# Side-chain mutations in a minibinder against Peptidase S1

The target is Peptidase S1, with the sequence: MPHLVSAAAAALVLLAASSAQACPNWQAAPSFGQIELWAGFTPDPYVRNITAGGRYDLARCFGSAGWGGSVAASPDFDLYWRGNSSQLTIAVQSSWDTVLLVNAPDGQWYYSDDVRGTNPAITFQNPQQGLYDIWIGAYGGGRGLPGQLIITELPY

The starting minibinder has the sequence: QELSEAEFERLSAIITAALRAQGYEVEAVSFEGDRLRANVRDDRSGRLAEGFMDKRDNRNVTVRQ

This is the structural model for those sequences.
């Protein structure tokens, strides 16, 4: 019998490189916690200490949007929003140049880098009820940058 | 350590229902130190209070003013 030289066609295609570690994962558990808030909540604003940044470059993940800064893979905080309100603002207060990235209940991504000086804010008009996954990023890169996450129904 | 999304939603619903049955309006629920904490308002007096439920003992929901 002649040699069977082509019998190795059962190439093991290990797609181990299909791991999506390079970009934010809204399904991951948040690093700094979670809260469920109902419209009319007190105290307003809700304030939570967080650290900004991470190693995942937003420009690489959202290149067509032009968003800069770096975040962790997992959300920094999860907000479960309930009830009806005319507006809801998610913002960051920091002495560092931070960015804000949110995956809203409709599955869409929202981004802000400068609303008050270098501090970002996103205001949702008639905010949808459900889960808001929140990342606080570092505009110039880095991680561990201290800041405060702010959630408010009041004018911002 | 944080709860998974499903576990948080389940436990939040439990503490919320218990506090509402006790005559409170629930304004916020968070998870801290192995227990859920709720910010609540007494339906009758309007006074603020805090509700607590250990994640492992969801039959006991206490209120502190």
């Amino acid at each position: 019998m002649p040699h069977l030289v082509s019998a190795a066609a059962a190439a093991l295609v290990l797609l181990a490189a299909s791991s999506a570690q390079a970009c934010p994962n809204w399904q991951a558990a948040p690093s700094f916690g979670q809260i469920e808030l109902w419209a009319g909540f007190t105290p307003d604003p809700y304030v939570r200490n967080i650290t900004a940044g991470g190693r995942y470059d937003l420009a690489r993940c959202f290149g067509s949007a032009g968003w800069g800064g770096s975040v962790a893979a997992s959300p920094d905080f999860d907000l479960y929003w309930r009830g009806n309100s005319s507006q809801l603002t998610i913002a960051v207060q920091s002495s560092w140049d931070t960015v804000l990235l949110v995956n809203a209940p409709d599955g869409q991504w929202y981004y802000s880098d400068d609303v008050r000086g270098t501090n970002p804010a996103i205001t949702f008009q008639n905010p949808q009820q459900g889960l808001y996954d929140i990342w606080i990023g570092a505009y110039g890169g880095g991680r561990g940058l201290p800041g405060q996450l702010i959630i408010t129904e009041l004018p911002y | 350590q944080e709860l998974s999304e499903a576990e948080f939603e389940r436990l939040s619903a439990i503490i919320t229902a218990a506090l509402r049955a006790q005559g409170y309006e629930v304004e916020a629920v968070s998870f801290e130190g192995d227990r859920l904490r709720a910010n609540v308002r007494d339906d009758r007096s309007g006074r603020l209070a805090e509700g607590f439920m250990d994640k492992r003992d969801n039959r006991n929901v206490t209120v502190r003013q």

All structures and binding outcomes described here are computed, not measured.

## Leucine in place of Glu27

When introduced into this binder, leucine in place of Glu27 is predicted to improve binding greatly. The glutamate, in the binder's first strand, packs against target Phe41 and hydrogen-bonds to Thr42. Leucine gives up these contacts and keeps only the main-chain hydrogen bond to target Trp38. The contacts do not explain the gain, although it may be costly to shield a negative charge from water beside this loop. This variant becomes the working design.

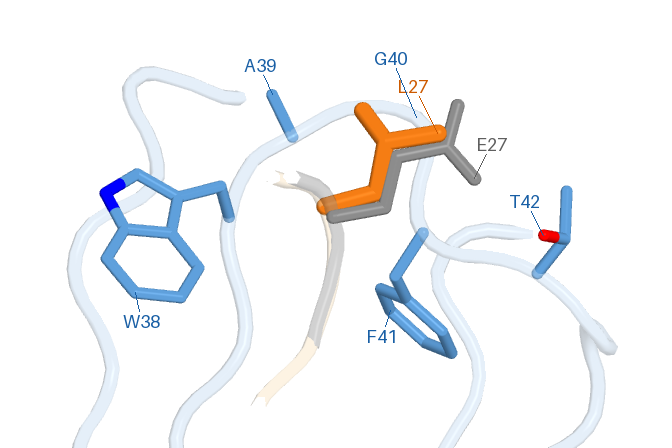
Leucine (orange) in place of binder Glu27 (gray), with target residues Trp38 to Thr42 (blue). Here and below, any dashes link polar atoms that lie close in one sampled model; the description keeps to bonds found in a majority of the models.

## Asparagine in place of Glu2 and glutamate in place of Ser30

With asparagine in place of Glu2 and glutamate in place of Ser30, affinity is expected to increase. In the binder's opening loop, Glu2 only grazes the target, whereas Asn2 hydrogen-bonds to the backbone of target Pro30 and Ser31. In the first strand, Glu30 retains serine's packing against target Ile35, adds packing and a hydrogen bond with Tyr46, and forms a salt bridge with Arg48. Either mutation could account for the gain, and both enter the working design.

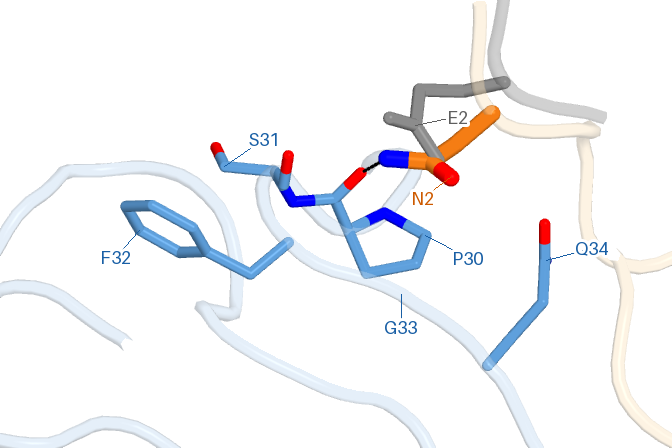
Asparagine in place of binder Glu2, with target residues Pro30 to Gln34.

## Arginine in place of Leu27

Set against the working design, the variant with arginine in place of Leu27 is inferior in predicted binding. Arginine preserves the main-chain bond to target Trp38 and adds a hydrogen bond to the backbone of Gly40. Elsewhere, binder Glu5 leaves target Tyr80 and lies near the like charges of Asp78 and Asp133. The cause of the loss is uncertain, but the added bond may not repay the cost of stripping water from arginine. Leu27 stays.

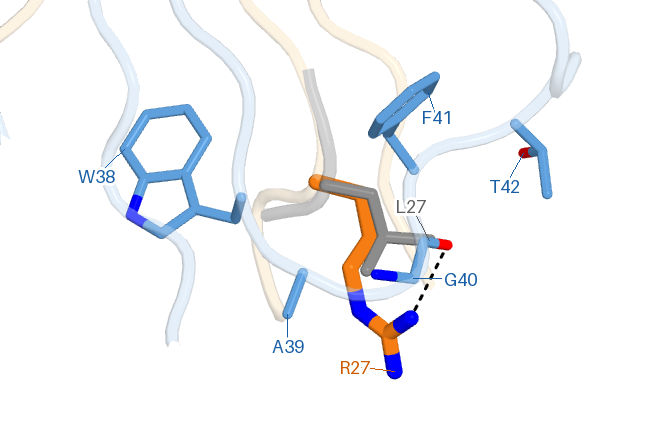
Arginine in place of binder Leu27, with target residues Trp38 to Thr42.

## Arginine in place of Glu9

When arginine is put in place of Glu9, modelled binding remains essentially unchanged. Both side chains reach from the binder's first helix to rest against target Tyr80. Since the charge can be reversed, this contact probably relies on the hydrocarbon stem they share. The working design keeps Glu9.

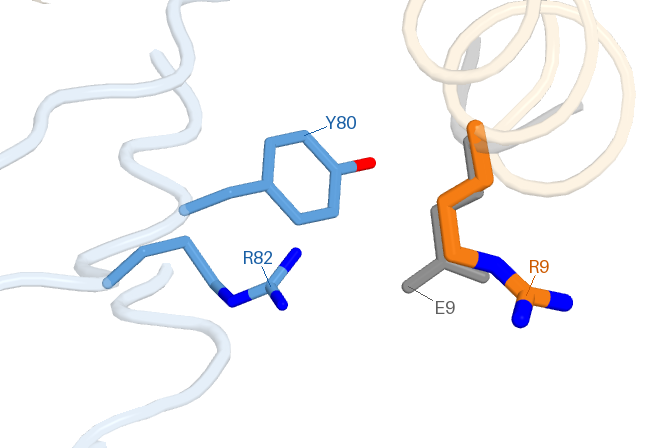
Arginine in place of binder Glu9, with target Tyr80 and Arg82.

## Arginine in place of Val29 and histidine in place of Glu30

Introduced together, arginine in place of Val29 and histidine in place of Glu30 are predicted to impair binding severely. In the binder's first strand, Val29 pairs its backbone with target Glu36 and packs against Trp38, while binder Glu30 engages target Ile35, Tyr46 and Arg48. The variant cannot be placed reliably on the target, so its contacts are unknown. Crowding near Trp38 and loss of the salt bridge are both plausible causes. Neither mutation is kept.

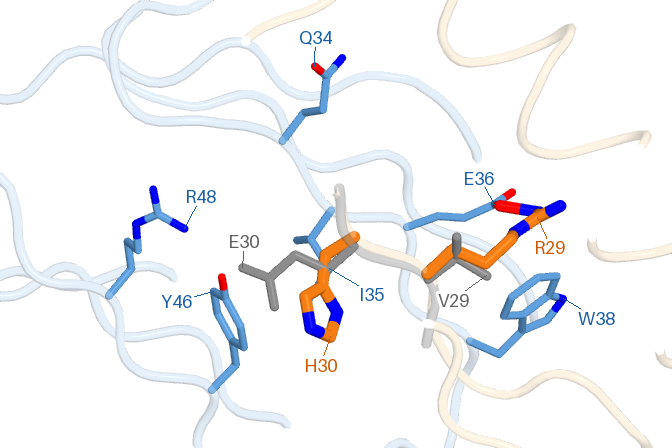
Arginine and histidine in place of binder Val29 and Glu30, with target Glu36, Trp38, Tyr46 and Arg48.

## Valine in place of Glu5 and histidine in place of Ser12

With valine in place of Glu5 and histidine in place of Ser12, affinity is expected to fall sharply. Both lie in the first helix. Val5 keeps glutamate's contact with target Leu131 but trades Tyr80 for Gln27. His12, like serine, hydrogen-bonds to target Glu36, and it also packs against that residue and bonds to Arg82. These added contacts do not explain the loss. The ring may be too bulky, but its effect cannot be separated from valine's, and both mutations are dropped.

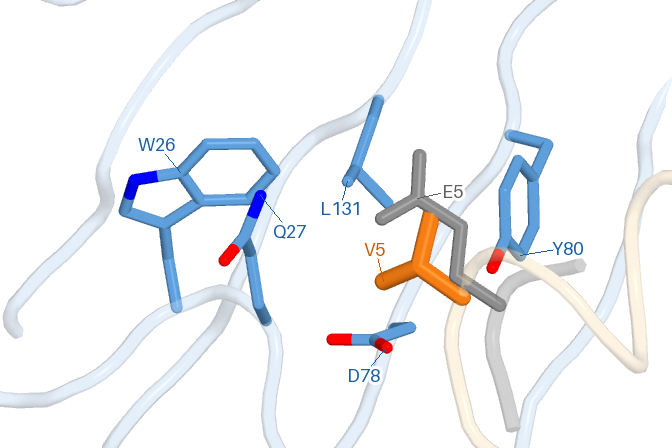
Valine in place of binder Glu5, with target Gln27, Asp78, Tyr80 and Leu131.

## Tyrosine in place of both Leu3 and Val29

Compared with the working design, the variant with tyrosine in place of both Leu3 and Val29 is far inferior in computed binding. In the opening loop, Tyr3 preserves the backbone hydrogen bond to target Gln34. Tyr29 keeps valine's pairing with target Glu36 and packing against Trp38, and now presses on Glu36 too. A large ring might strain the paired strands, although this variant alone cannot assign the loss. Neither tyrosine is retained.

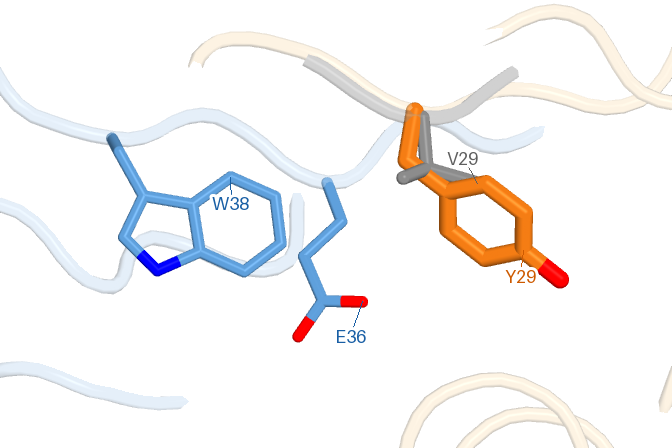
Tyrosine in place of binder Val29, with target Glu36 and Trp38.

## Tyrosine in place of Leu48

When tyrosine is put in place of Leu48, predicted binding holds steady. Leucine, in the binder's third strand, only brushes target Thr42, whereas tyrosine packs against it, apparently to little benefit. Binder Glu5 again leaves target Tyr80 for the vicinity of Asp78 and Asp133, so that shift need not signal a loss. Leu48 remains.

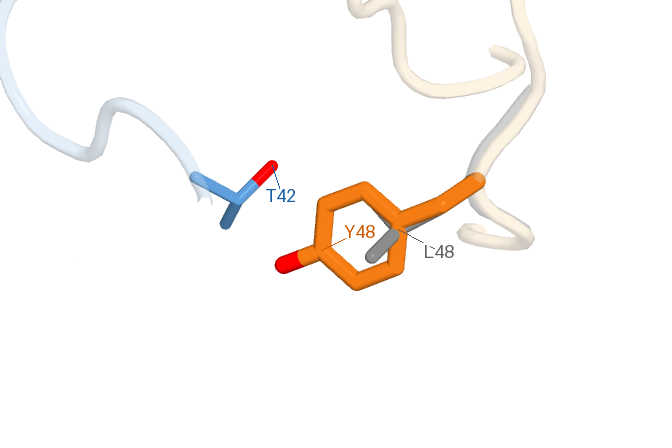
Tyrosine in place of binder Leu48, with target Thr42.

## Leucine in place of Glu9 and lysine in place of Leu27

Introduced together, leucine in place of Glu9 and lysine in place of Leu27 have no appreciable effect on predicted binding. Leu9 rests on target Tyr80 as glutamate does. Lys27 maintains the main-chain bond to target Trp38, adds a hydrogen bond to the backbone of Ala39 and packs against Gly40. Unless the mutations offset each other, positive charge alone does not explain arginine's result at binder position 27. The working design is unchanged.

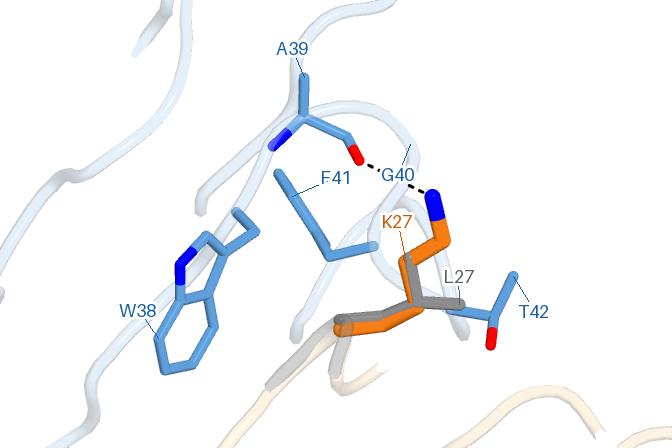
Lysine in place of binder Leu27, with target residues Trp38 to Thr42.

## Leucine in place of Ser12

With leucine in place of Ser12, affinity is expected to drop steeply. The serine hydroxyl hydrogen-bonds to target Glu36, whereas leucine can only pack against it, and binder Phe8 loses its own contact with that glutamate. The earlier histidine variant keeps a hydrogen bond yet also fares badly, which suggests that small size matters here along with polarity. Ser12 is kept.

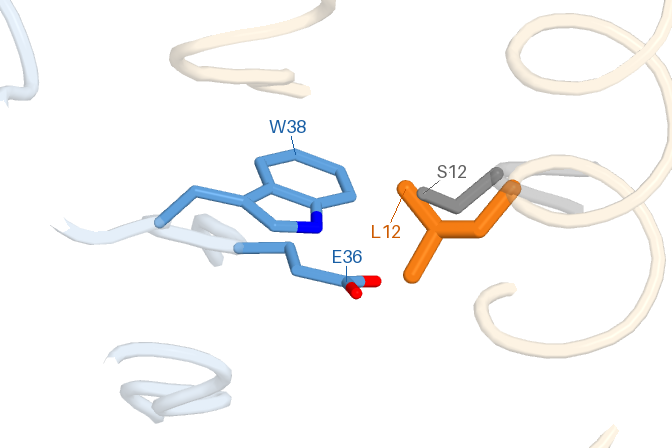
Leucine in place of binder Ser12, with target Glu36 and Trp38.

## Isoleucine in place of Asn39

The variant with isoleucine in place of Asn39 is practically indistinguishable from the working design in modelled binding. Asparagine, in the binder's second strand, hydrogen-bonds to the backbone of target Thr42. Isoleucine scarcely reaches that residue, but binder Leu48 now packs against it. Either the bond contributes little or the new packing compensates. Asn39 stays.

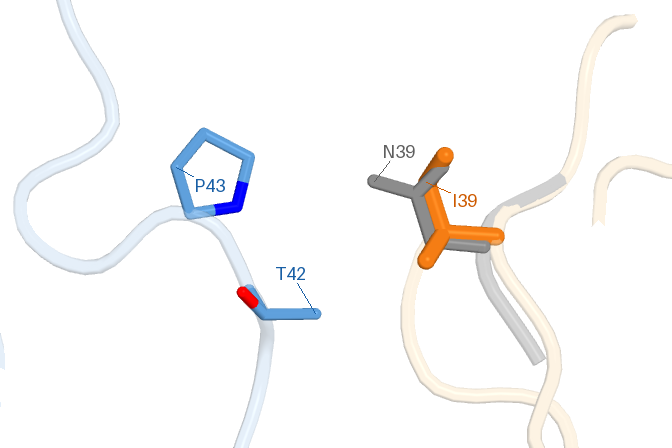
Isoleucine in place of binder Asn39, with target Thr42 and Pro43.

## Valine in place of Glu30

When valine is put in place of Glu30, binding is predicted to weaken. Valine still packs against target Ile35 but loses the contacts with Tyr46 and the salt bridge with Arg48. Binder Glu5 also repeats its shift toward the target aspartates. This single mutation shows that Glu30 contributes in its own right, probably through its reach and negative charge, and the working design keeps it.

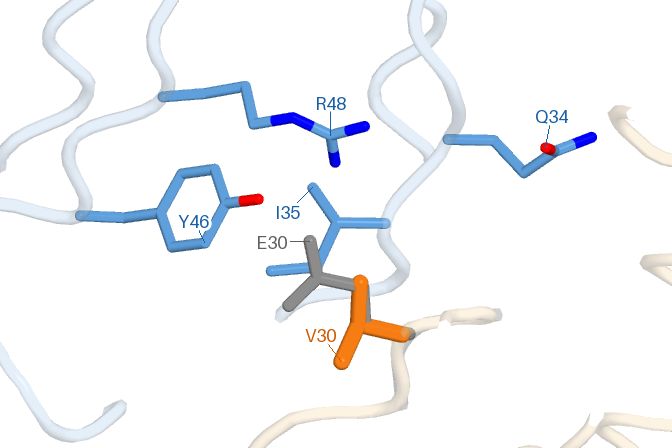
Valine in place of binder Glu30, with target Gln34, Ile35, Tyr46 and Arg48.

## Lysine in place of Glu5

When introduced into the first helix, lysine in place of Glu5 improves predicted binding. Glutamate packs against target Tyr80 and Leu131, but brings a negative charge to an acidic patch. Lysine forms salt bridges with target Asp78 and Asp133, hydrogen-bonds to the backbone of Trp26 and Ala28, and packs against Gln27 and Leu131. Complementary charge is the likely source of the gain. Binder Glu9 also acquires a hydrogen bond to target Tyr80, and binder Thr16 settles against target Trp38. Lys5 joins the working design.

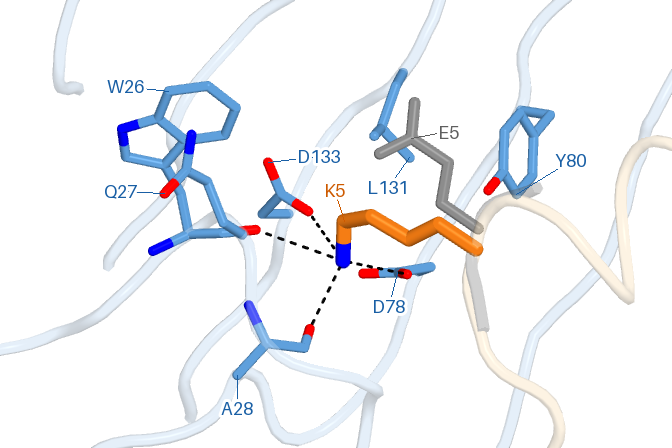
Lysine in place of binder Glu5, with target Trp26, Ala28, Asp78, Leu131 and Asp133.

## Tyrosine in place of Val29

With tyrosine in place of Val29 as the sole mutation, affinity is expected to decrease greatly. The backbone pairing with target Glu36 and packing against Trp38 survive, and the ring again leans on Glu36, while binder Glu9 loses its hydrogen bond to target Tyr80. So modest a change in contacts hardly explains so large a loss. The site probably suits compact, β-branched valine, which also favors strand geometry. Val29 is retained.

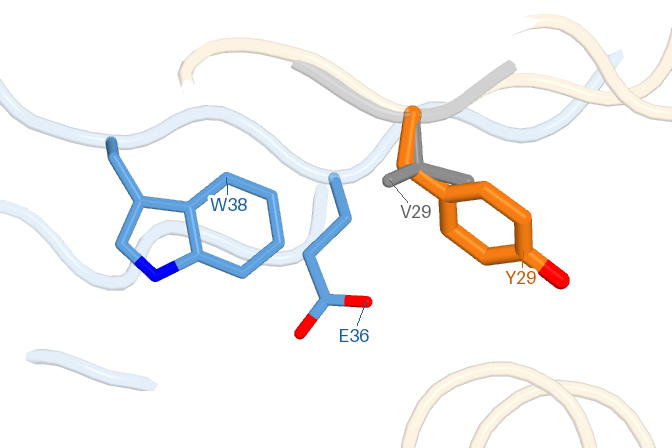
Tyrosine in place of binder Val29, with target Glu36 and Trp38.

## Alanine in place of Leu3

Set against the working design, the variant with alanine in place of Leu3 shows much the same computed binding. Alanine makes no lasting target contact, so the backbone bond to target Gln34 disappears, as does the bond from binder Asn2 to target Pro30. Binder Phe31 now packs against target Gln34, perhaps compensating. The leucine side chain appears dispensable, but the mutation is not adopted.

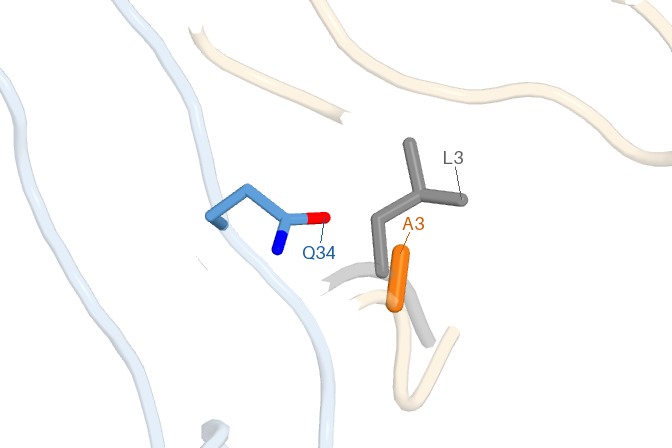
Alanine in place of binder Leu3, with target Gln34.

## Valine in place of Thr16

When valine is put in place of Thr16, binding is predicted to persist at about the same strength. The two side chains have similar branched shapes, and each packs from the first helix against target Trp38. The threonine hydroxyl therefore seems unimportant to this contact. Thr16 remains.

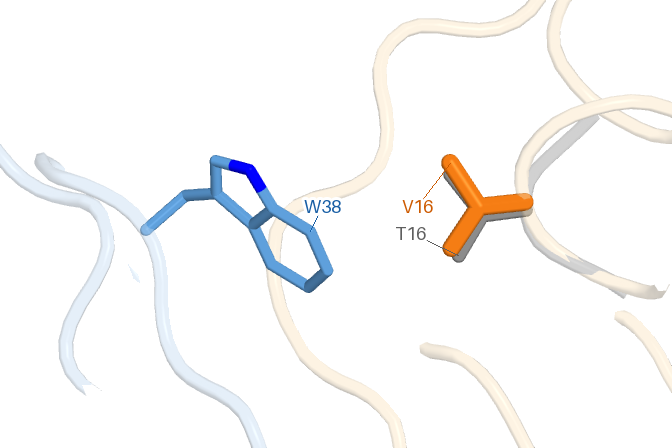
Valine in place of binder Thr16, with target Trp38.

## Serine in place of Phe8 and leucine in place of Asn39

Introduced together, serine in place of Phe8 and leucine in place of Asn39 severely impair modelled binding. From the first helix, the phenylalanine ring covers target Gln34, Ile35, Glu36 and Tyr80, whereas serine offers only a hydrogen bond to Gln34. Leu39 packs against target Thr42 instead of bonding to its backbone. Binder Asn2 and Leu3 lose their hydrogen bonds to the target, although binder Phe31 gains contact with target Gln34. Because position 39 tolerates isoleucine, the missing ring is the likelier cause, but its effect is not isolated. Both mutations are dropped.

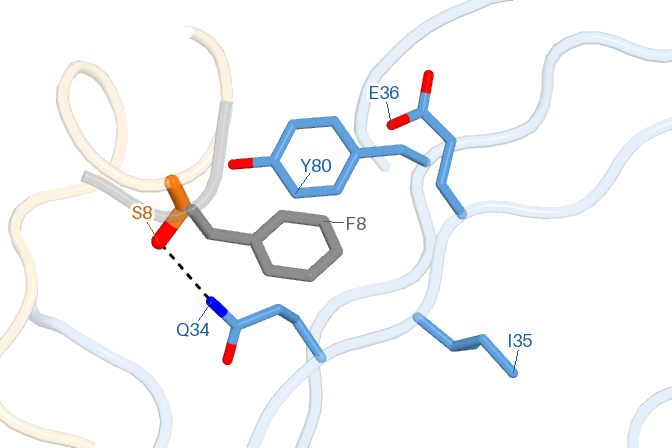
Serine in place of binder Phe8, with target Gln34, Ile35, Glu36 and Tyr80.

## Tyrosine in place of both Ser12 and Val29

With tyrosine in place of both Ser12 and Val29, predicted affinity falls steeply. The original residues both bond to target Glu36, and Val29 also packs against target Trp38. No reliable arrangement of the complex emerges, so new contacts cannot be described. Crowding would fit the other variants that enlarge these positions, and Tyr29 alone is enough for a large loss. The working design stands.

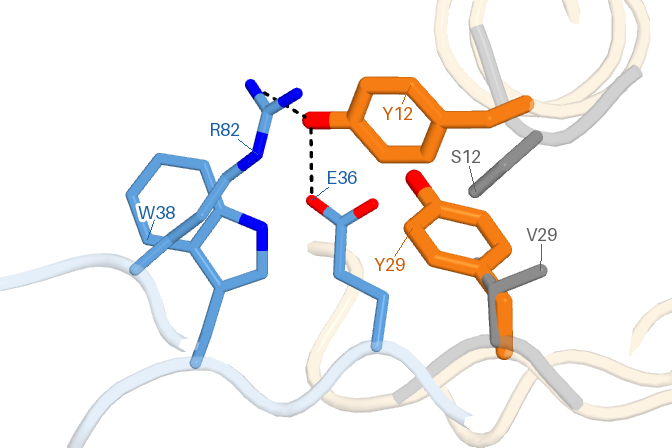
Tyrosine in place of binder Ser12 and Val29, with target Glu36, Trp38 and Arg82.

## Methionine in place of Leu3

The variant with methionine in place of Leu3 is about level with the working design in predicted binding. Methionine loses the backbone bond to target Gln34 and only skims Ala29, Pro30 and Gln34. Binder Asn2 loses its bonds to target Pro30 and Ser31, and binder Thr16 parts from target Trp38, which suggests that these contacts are secondary. Leu3 is kept.

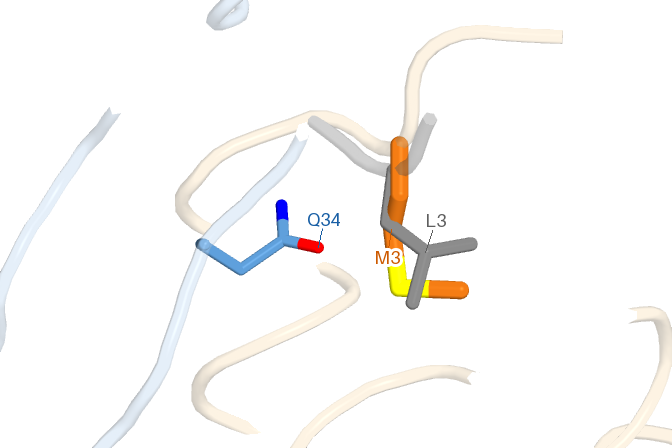
Methionine in place of binder Leu3, with target Gln34.

## Asn2, Lys5, Leu27 and Glu30 together

The best design overall carries asparagine in place of Glu2, lysine in place of Glu5, leucine in place of Glu27 and glutamate in place of Ser30. It is predicted to bind far better than the starting design, and its interface is modelled with confidence.

Its sequence is: QNLSKAEFERLSAIITAALRAQGYEVLAVEFEGDRLRANVRDDRSGRLAEGFMDKRDNRNVTVRQ

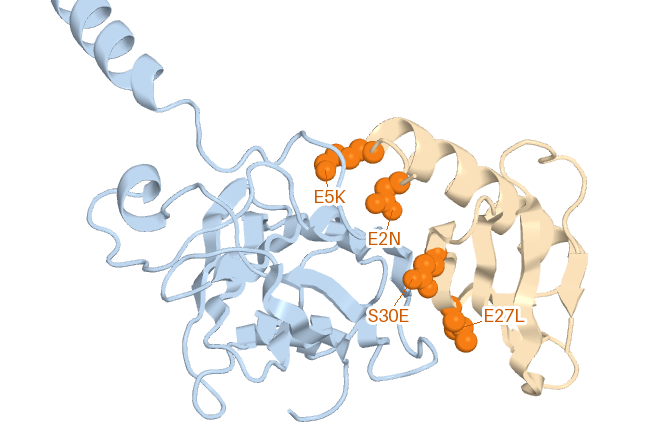
The final complex, with the target pale blue, the binder pale orange and side chains that differ from the start as orange spheres.

The predictions favor a binder whose first strand pairs with the backbone of target Glu36 and Trp38. Along that strand, they prefer leucine to glutamate or arginine at position 27, compact valine at 29, and glutamate at 30 to meet target Tyr46 and Arg48. In the binder's first helix, they favor lysine at 5 facing target Asp78 and Asp133, small polar serine at 12 facing target Glu36, and probably an aromatic ring at 8. Binder positions 3, 9, 16, 39 and 48 accept the single mutations tried, and the separate value of Asn2 is unresolved.

The changes to avoid are added bulk at binder positions 12 and 29, loss of the charge pairs at 5 and 30, and probably a small residue at 8. Extra contacts alone do not ensure better predicted binding, which appears to depend more on matching each side chain's size and charge to its site.